The binder, an antibody Fv, covers a helical surface of a UPF0147 family protein from a Candidatus Woesearchaeota archaeon, where hydrophobic side chains lie beside polar and charged ones. All structures and binding effects here come from computed models of the complex, and none is measured.

Target: MVGKKQVDQVIEFLSDLKEESGVPKNVKSKIQEIINSLHDRSDISIKINKALTNLEEIADDANMQSYTRTQIWNVISLLEKLAC

Starting design: VH: QVQLQQPGAELVKPGASVKLSCKASGYTFTSYYMHWVKQRPGHGLEWIGEIDLGSGTVNYNEKIQKKATLTADKSSSTAFMQLSSLTSEDSAVYYCARSRLSTFGDVWGAGTTVTVSS VL: DILLTQSPAILSVSPGERVSFSCRASQSVFFFLHWYQQRTNGSPRLLIKYAPGLHSGIPSRFSGSGSGTDFTLSINSVESEDIANYYCQQGLFDEVTFGSGTKLEIK

Structure prediction before any mutation:
């Protein structure tokens, strides 16, 4: 069951992840864009689908550190579970 | 300053009930969850349940025998846990902890030591 | 039901050494894994939230890592005030579970 609480939990996690050392500036920017879109007034299913699209784009970034990439995949997996 | 105040001790007889309090100060009470956690001497931490202080919705740990009833009084910014039908197994320290999003406790009370003694 | 297994039960190290605490979940908790310190006769104190997130006011010698099922808490240079029990906790989807704890002792 997807609700505002679960979206806020993802926002808190992404906010922490964005500040990890070694995160490239372009990845920080993209994570911030995802955070901003999750704050939008859109329907929760629309927000999740937009976030998934943007996260999948980030996950393809060739120069991302292994830890950060793993965490992006964890967020993707969680959001896919919430979208069901 | 964010604080959760709990009484230090409660002495009760077997079969009785006790109502434990957790008075919050320094923040917006209704914007948080309150969790209750039991710790018997020499044991780890056991989650009892949580109450959404805004909506009043309660969620209990289904893996343990239900002894607790969680309530709150918004006007006094106080959360309560009533423990019923007490036995020696209920002798423990009981903590309250607030949580912004129901996932972790960022501020904890000092705990109330409940002693069940005949 | 999600079980959290902490190992070892006791860690004994000298001051200034690096120490690591392990927590394994019986199924993925994604990033919903948190760490607490509890000193003797004290209440739990949040150290780490959302796997690597250092909580406000916690010394930088503490760090967290991991995802999914395998998580680590580390202290890069142990101090005498770090003598305590350490607990991991998961909070996925309104389910809260604590690990059994690891006791840190200083030689």
């Amino acid at each position: 069951m997807v609700g505002k609480k679960q979206v806020d939990q993802v926002i808190e996690f992404l906010s922490d992840l964005k500040e990890e050392s070694g995160v490239p500036k372009n990845v920080k920017s993209k994570i911030q864009e995802i955070i901003n879109s999750l704050h939008d007034r859109s329907d929760i299913s629309i927000k999740i689908n937009k976030a998934l699209t943007n996260l999948e784009e980030i996950a393809d970034d060739a120069n991302m550190q292994s830890y950060t990439r793993t965490q992006i995949w964890n967020v993707i997996s969680l959001l896919e579970k919430l979208a069901c | 300053q964010v604080q959760l105040q709990q009484p230090g001790a409660e002495l009760v007889k077997p079969g009785a009930s006790v109502k434990l309090s957790c008075k919050a100060s320094g923040y917006t009470f209704t914007s948080y969850y309150m969790h209750w956690v039991k710790q018997r001497p020499g044991h780890g931490l056991e989650w009892i349940g949580e109450i959404d202080l805004g909506s009043g919705t309660v969620n209990y740990n289904e893996k343990i025998q239900k002894k607790a009833t969680l309530t709150a009084d918004k006007s006094s910014s106080t959360a309560f846990m009533q423990l019923s039908s007490l036995t020696s197994e209920d002798s423990a320290v009981y903590y309250c902890a607030r949580s912004r999003l129901s996932t972790f406790g960022d501020v904890w009370g000092a705990g109330t030591t409940v002693t069940v003694s005949s | 039901d999600i079980l959290l297994t902490q190992s070892p039960a006791i860690l004994s190290v000298s001051p200034g050494e690096r120490v690591s605490f392990s927590c394994r979940a019986s199924q993925s908790v994604f990033f919903f894994l948190h760490w607490y310190q509890q000193r003797t006769n004290g209440s739990p104190r949040l150290l780490i939230k959302y796997a690597p997130g250092l909580h406000s006011g916690i010394p930088s010698r503490f760090s967290g890592s991991g995802s999914g099922t395998d998580f680590t808490l580390s202290i890069n240079s142990v101090e005498s005030e770090d003598i305590a029990n350490y607990y991991c906790q998961q909070g996925l989807f309104d389910e809260v579970t604590f690990g059994s704890g690891t006791k840190l002792e200083i030689k």

Binder residues are marked VH or VL and numbered sequentially along each chain; unmarked residues belong to the target. The starting design is the first lead.

## Mutant 1

Q: What is the predicted effect on affinity of VL F31->Y, A51->V and P52->K, in CDR-L1 and CDR-L2?

A: Predicted affinity decreases. VL F31 lies against V10, F13, V75 and L78, whereas tyrosine keeps only F13, perhaps because its hydroxyl suits this hydrophobic patch poorly. VL V51 loses alanine's faint contact with Y67, and VL K52 only grazes E20 and Y67, where proline rested. No change can be blamed individually.

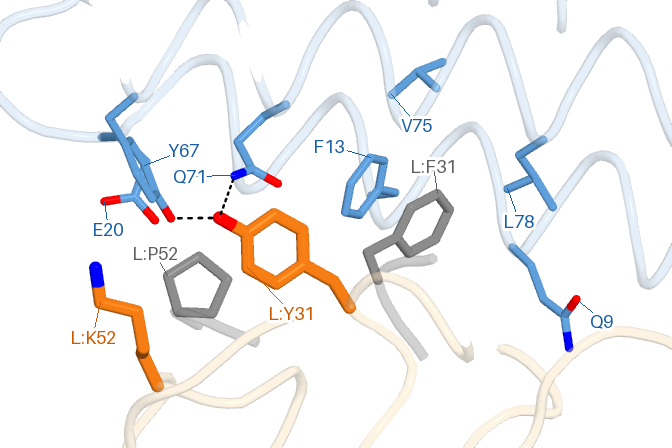
VL F31->Y and P52->K near F13, E20 and Y67, with old side chains gray, new ones orange and target residues blue. Only one of the repeated predictions is pictured each time, with dashes for its possible hydrogen bonds; only those that persist from model to model count as bonds in the text.

## Mutant 2

Q: How do VH F104->Y (CDR-H3), VL F31->M and VL Y50->R (CDR-L2) affect the binder compared with the current lead?

A: It probably underperforms the lead. VL R50 trades tyrosine's hydrogen bond to E12 for a salt bridge with D16. VL M31 keeps F13 and reaches N74 but leaves V10, V75 and L78, while VH Y104 loses a marginal contact with E12. The binder shifts, and the lost hydrophobic contact may outweigh the new charge pairing.

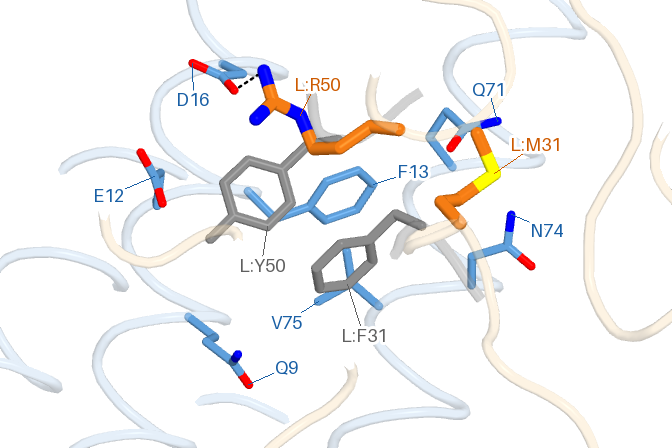
VL F31->M and Y50->R near E12, F13, D16 and N74.

## Mutant 3

Q: Is the mutant with VH L101->I, in CDR-H3, a tighter or looser binder than the current lead?

A: Looser, by prediction. Leucine contacts D8, Q9 and E12, and its backbone hydrogen-bonds to Q9. Isoleucine retains only the packing with D8 and Q9, and VL F31 slips off V10 and L78. Branching nearer the backbone may fit this pose less well.

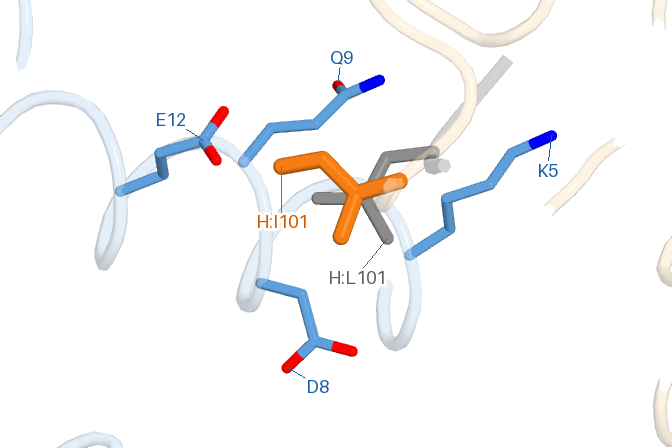
VH L101->I beside D8, Q9 and E12.

## Mutant 4

Q: How does VL L92->F, in CDR-L3, alter the interaction with the target?

A: The modelled interaction is greatly enhanced. Leucine makes no lasting contact, while phenylalanine reaches Q6 and L78 and forms a backbone hydrogen bond to Q9. The larger ring plausibly fills space between the helices. The binder also shifts, adding backbone hydrogen bonds from VH L101 to E12 and VL Y50 to Q71. This mutant becomes the lead.

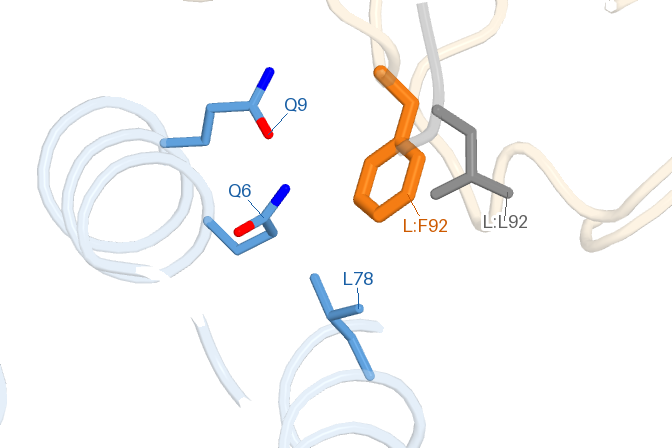
VL L92->F beside Q6, Q9 and L78.

## Mutant 5

Q: Does the mutant with VH L101->V, VL F31->P and VL G53->A (CDR-L2) bind more tightly than the current lead?

A: No; predicted binding is much weaker. VL P31 keeps F13 but gives up N74, V75 and L78, and neighbouring VL F30 loses L78 and K81. VH V101 touches E12 without leucine's backbone hydrogen bond, and VL A53 loses glycine's light contact with Y67. Uncovering L78 may contribute, though the changes are not separated here.

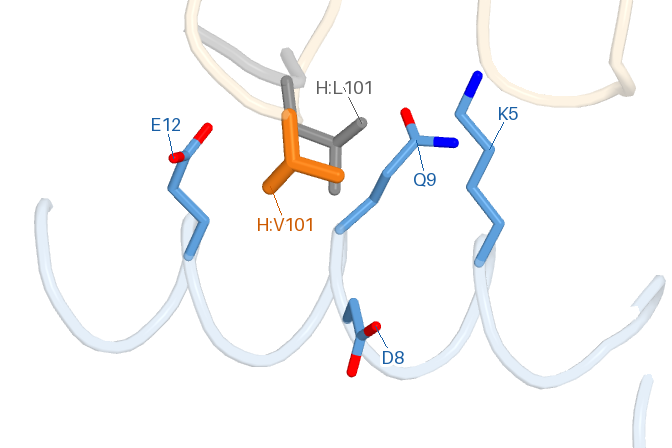
VH L101->V near K5, D8, Q9 and E12.

## Mutant 6

Q: Is there any binding benefit from VH L101->K, VL F32->M (CDR-L1) and VL G91->Q (CDR-L3)?

A: None; together they are a large predicted liability. VH K101 touches E12 but forms no salt bridge and abandons D8 and Q9. VL M32 keeps Q9 yet loses the ring's contact with L78, while VL Q91 preserves glycine's backbone hydrogen bond to Q9. Reduced packing is a plausible cause.

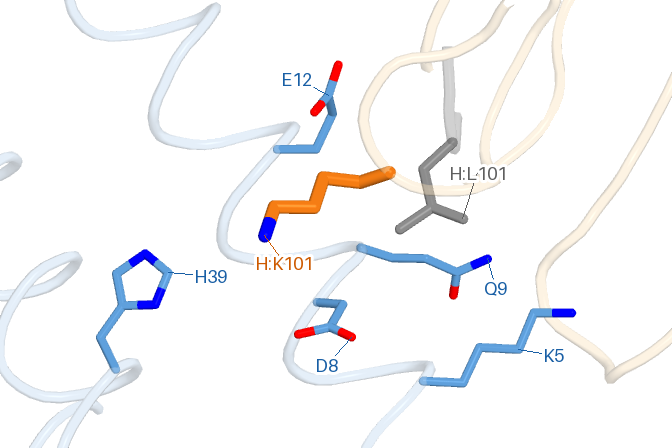
VH L101->K near D8, Q9 and E12.

## Mutant 7

Q: What do VH S102->G (CDR-H3), VL F30->M and VL F32->L do to affinity?

A: Predicted affinity falls sharply. VH S102 hydrogen-bonds to E12 through side chain and backbone, whereas glycine merely brushes Q9. VL L32 loses Q9 and hardly reaches L78, although VL M30 keeps L78 and K81 and adds S77. Losing either the hydroxyl or the VL F32 ring could matter.

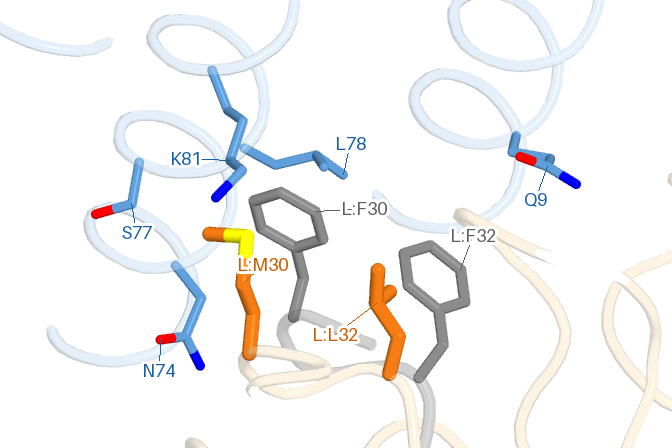
VL F30->M and F32->L near Q9, S77, L78 and K81.

## Mutant 8

Q: How does VH L101->V alone compare with the current lead?

A: It probably underperforms. Valine contacts D8, Q9 and E12, but the backbone hydrogen bond to E12 goes, as do the VL Y50 bond to Q71 and the VL D94 salt bridge with K5. The drop is smaller than in mutant 5, suggesting that the VL changes there added to the cost.

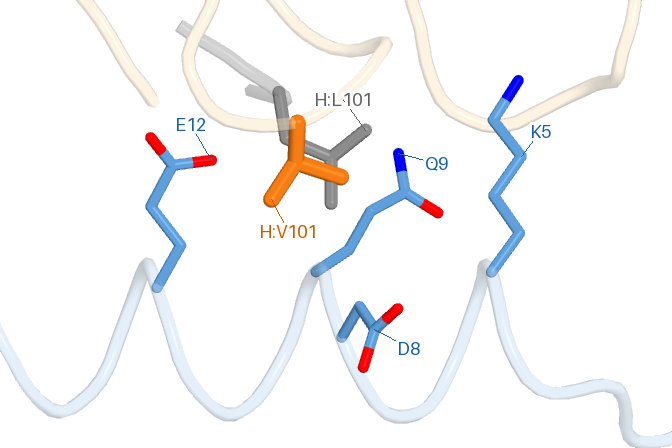
VH L101->V beside D8, Q9 and E12.

## Mutant 9

Q: Do VL F30->G, F31->P and P52->M give a tighter or looser binder than the current lead?

A: A tighter one, in the prediction. VL G30 largely withdraws from L78 and K81, and VL P31 keeps only F13 and N74. However, VL F32 now reaches V10 and F13, and VL M52 adds T70 to proline's Y67 and Q71. Trimming CDR-L1 may let VL F32 settle deeper while flexible methionine extends along the helix. Credit belongs to the set, since VL P31 also appears in the much weaker mutant 5. All three changes are carried forward.

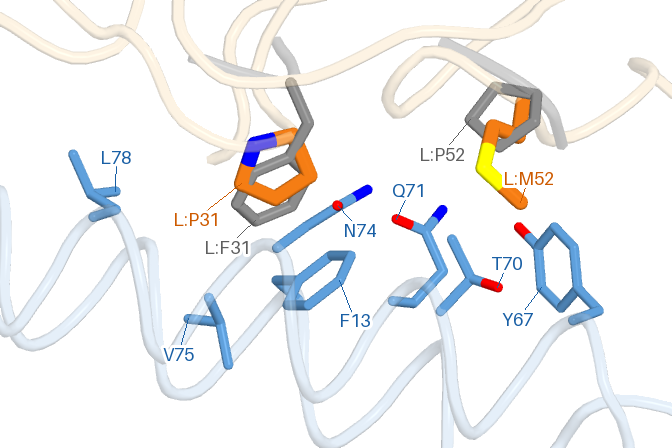
VL F31->P and P52->M near F13, Y67, T70, Q71 and N74.

## Mutant 10

Q: How do VH S102->H, VL G91->W and VL F92->S alter the interaction?

A: The modelled interaction is greatly diminished. VL F92 by now contacts Q6, Q9, V10, L78 and L82, whereas serine just skims Q9. VH H102 exchanges hydrogen bonds to E12 for contact with K5, and VL W91 keeps the backbone bond to Q9. Emptying the ring's hydrophobic site is a likely contributor.

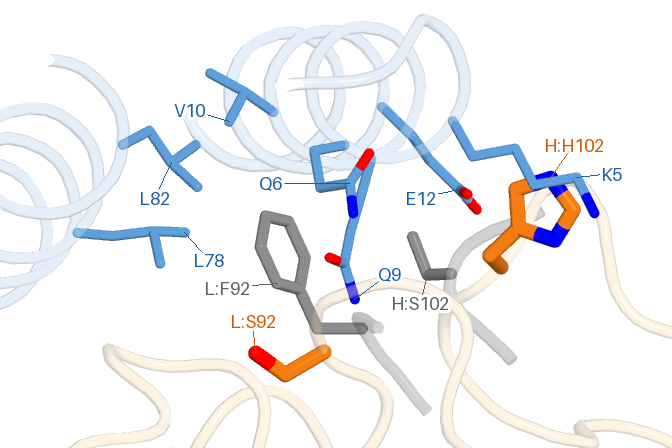
VL F92->S and VH S102->H near K5, Q6, V10, E12, L78 and L82.

## Mutant 11

Q: Does VL G91->I bind more tightly than the current lead?

A: No, predicted binding is essentially unchanged. Both residues hydrogen-bond to Q9 through the backbone, which needs no particular side chain. VH S102 gains contact with Q9 without evident benefit, and the lead keeps glycine.

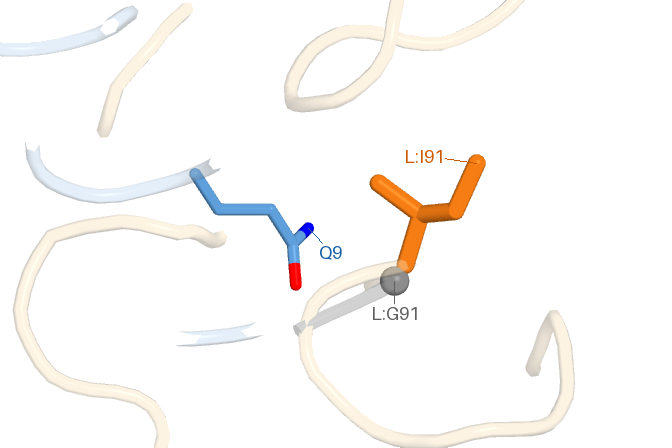
VL G91->I beside Q9.

## Mutant 12

Q: Is there any binding benefit from VL Y50->R alone?

A: None; it is a predicted liability. Arginine still contacts F13 and D16, keeps the backbone bond to Q71, and turns tyrosine's hydrogen bond with D16 into a salt bridge. Yet VH L101 and VL G91 lose their backbone bonds to Q9. An aromatic ring may sit better against F13, and an exposed salt bridge often gains little over solvation.

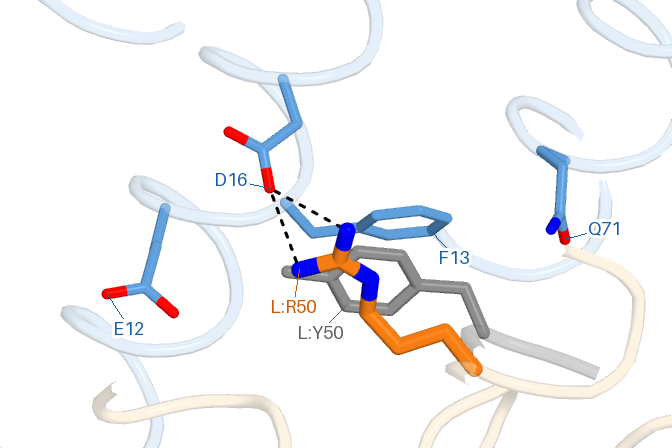
VL Y50->R near F13, D16 and Q71.

## Mutant 13

Q: What is the effect of VL F92->L on affinity?

A: Predicted affinity decreases. Leucine keeps L78 but loses Q6, Q9, V10, L82 and the backbone hydrogen bond to Q6. This reversal of mutant 4 suggests that hydrophobicity is not enough without the ring's size and shape.

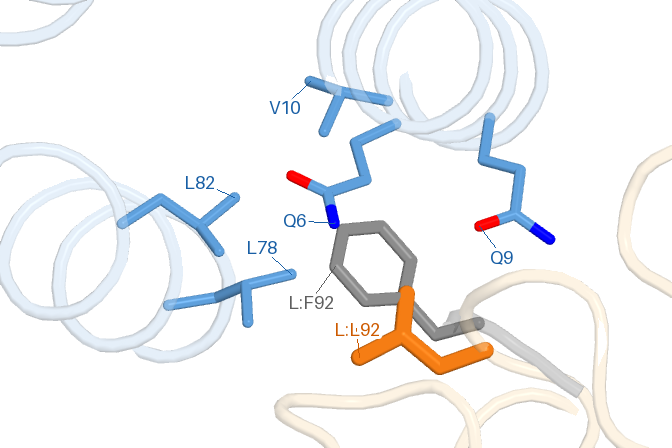
VL F92->L among Q6, Q9, V10, L78 and L82.

## Mutant 14

Q: How does VL G91->S compare with the current lead?

A: It probably underperforms. Serine keeps the backbone bond to Q9 and adds a side-chain one, but VH L101 loses its packing with D8 and Q9 and its backbone bond to E12. Since larger isoleucine is tolerated, size seems an unlikely cause; the hydroxyl may disturb the arrangement around Q9.

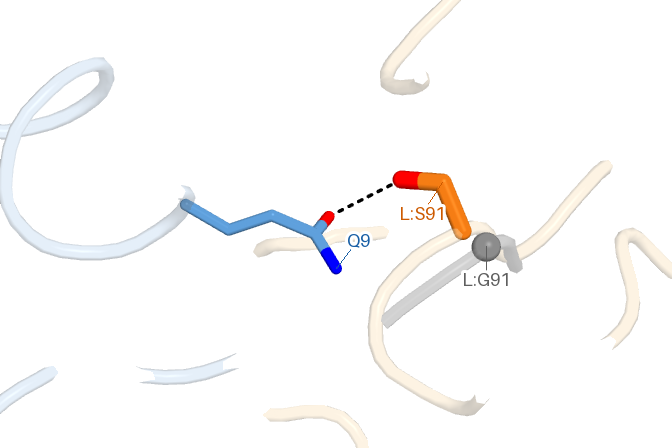
VL G91->S beside Q9.

## Mutant 15

Q: Is VL G30->E a tighter or looser binder than the current lead?

A: Far looser, as modelled. Glycine lightly touches N74 and L78, while glutamate rests against N74. The contacts do not explain so large a drop, though an unpaired charge near hydrophobic L78 could be costly.

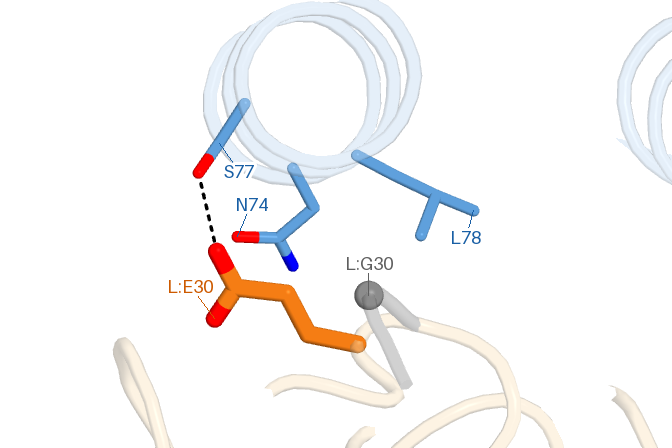
VL G30->E near N74, S77 and L78.

## Mutant 16

Q: How do VH R100->K (CDR-H3), VH L101->I and VL G30->I alter the interaction?

A: They leave its predicted strength about the same. VH K100 stays against E12 but loses arginine's salt bridge with D16. VH I101 keeps most of leucine's contacts, replacing the backbone bond to E12 with packing, and VL I30 rests against N74. Effects may cancel, but this hints that glutamate's charge matters more than its bulk in mutant 15. The lead stands.

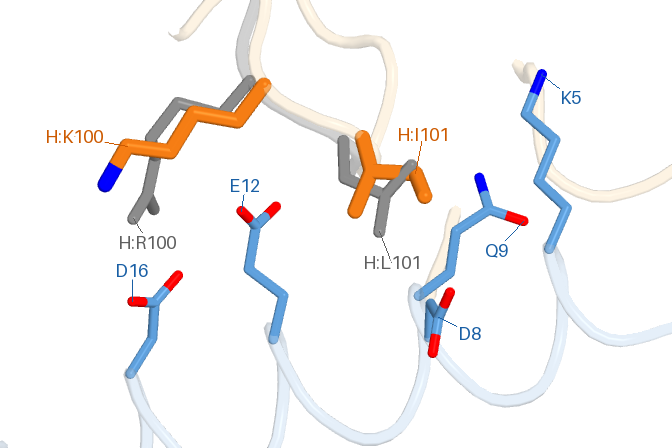
VH L101->I and R100->K near Q9, E12 and D16.

## Mutant 17

Q: Does VH L101->V, made in the current lead, bind more tightly?

A: Yes, it is predicted to. Valine contacts D8, Q9 and E12, giving up leucine's contact with K5 and its backbone bonds to Q9 and E12. These contacts do not explain the gain. The same change is unfavorable in mutant 8, so its value apparently depends on the VL changes adopted in mutant 9. It is kept.

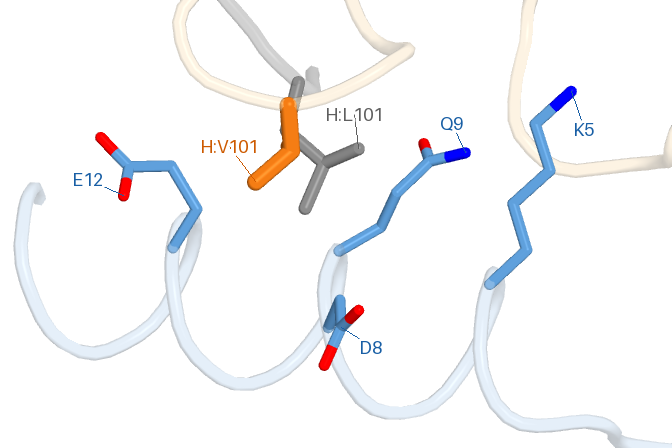
VH L101->V alongside K5, D8, Q9 and E12.

## What the target wants

Mutant 17 is the best design overall, with a confidently modelled interface and far better predicted binding than the start. It carries VH L101->V and VL F30->G, F31->P, P52->M and L92->F.

Final design: VH: QVQLQQPGAELVKPGASVKLSCKASGYTFTSYYMHWVKQRPGHGLEWIGEIDLGSGTVNYNEKIQKKATLTADKSSSTAFMQLSSLTSEDSAVYYCARSRVSTFGDVWGAGTTVTVSS VL: DILLTQSPAILSVSPGERVSFSCRASQSVGPFLHWYQQRTNGSPRLLIKYAMGLHSGIPSRFSGSGSGTDFTLSINSVESEDIANYYCQQGFFDEVTFGSGTKLEIK

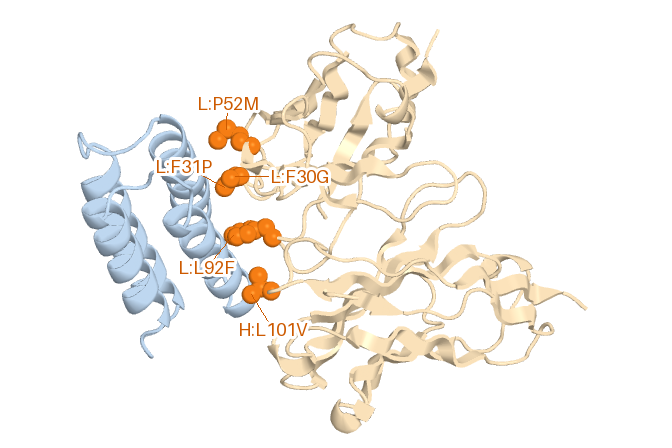
The final complex, with the target pale blue, the binder pale orange and side chains that differ from the start as orange spheres.

The predictions favor aromatic rings over the hydrophobic patch of V10, F13, L78 and L82. The clearest case is VL F92, with VL Y50 also preferred over arginine beside F13 and D16. VL F32 looks worth keeping, though it is only ever replaced alongside other changes. VL G30, P31 and M52 are favored as a set, with the methionine covering Y67, T70 and Q71.

Along D8, Q9 and E12, the models favor a compact hydrophobic residue at VH 101, with valine preferred only after the VL loops are remodelled. VL 91 binds Q9 through its backbone and accepts glycine or isoleucine. At the rim, VH E50 pairs with K5 and VL K49 with D16.

The predictions argue against shrinking VL F92, placing glutamate at VL 30 or serine at VL 91, and assuming that an extra salt bridge or hydrogen bond will strengthen binding.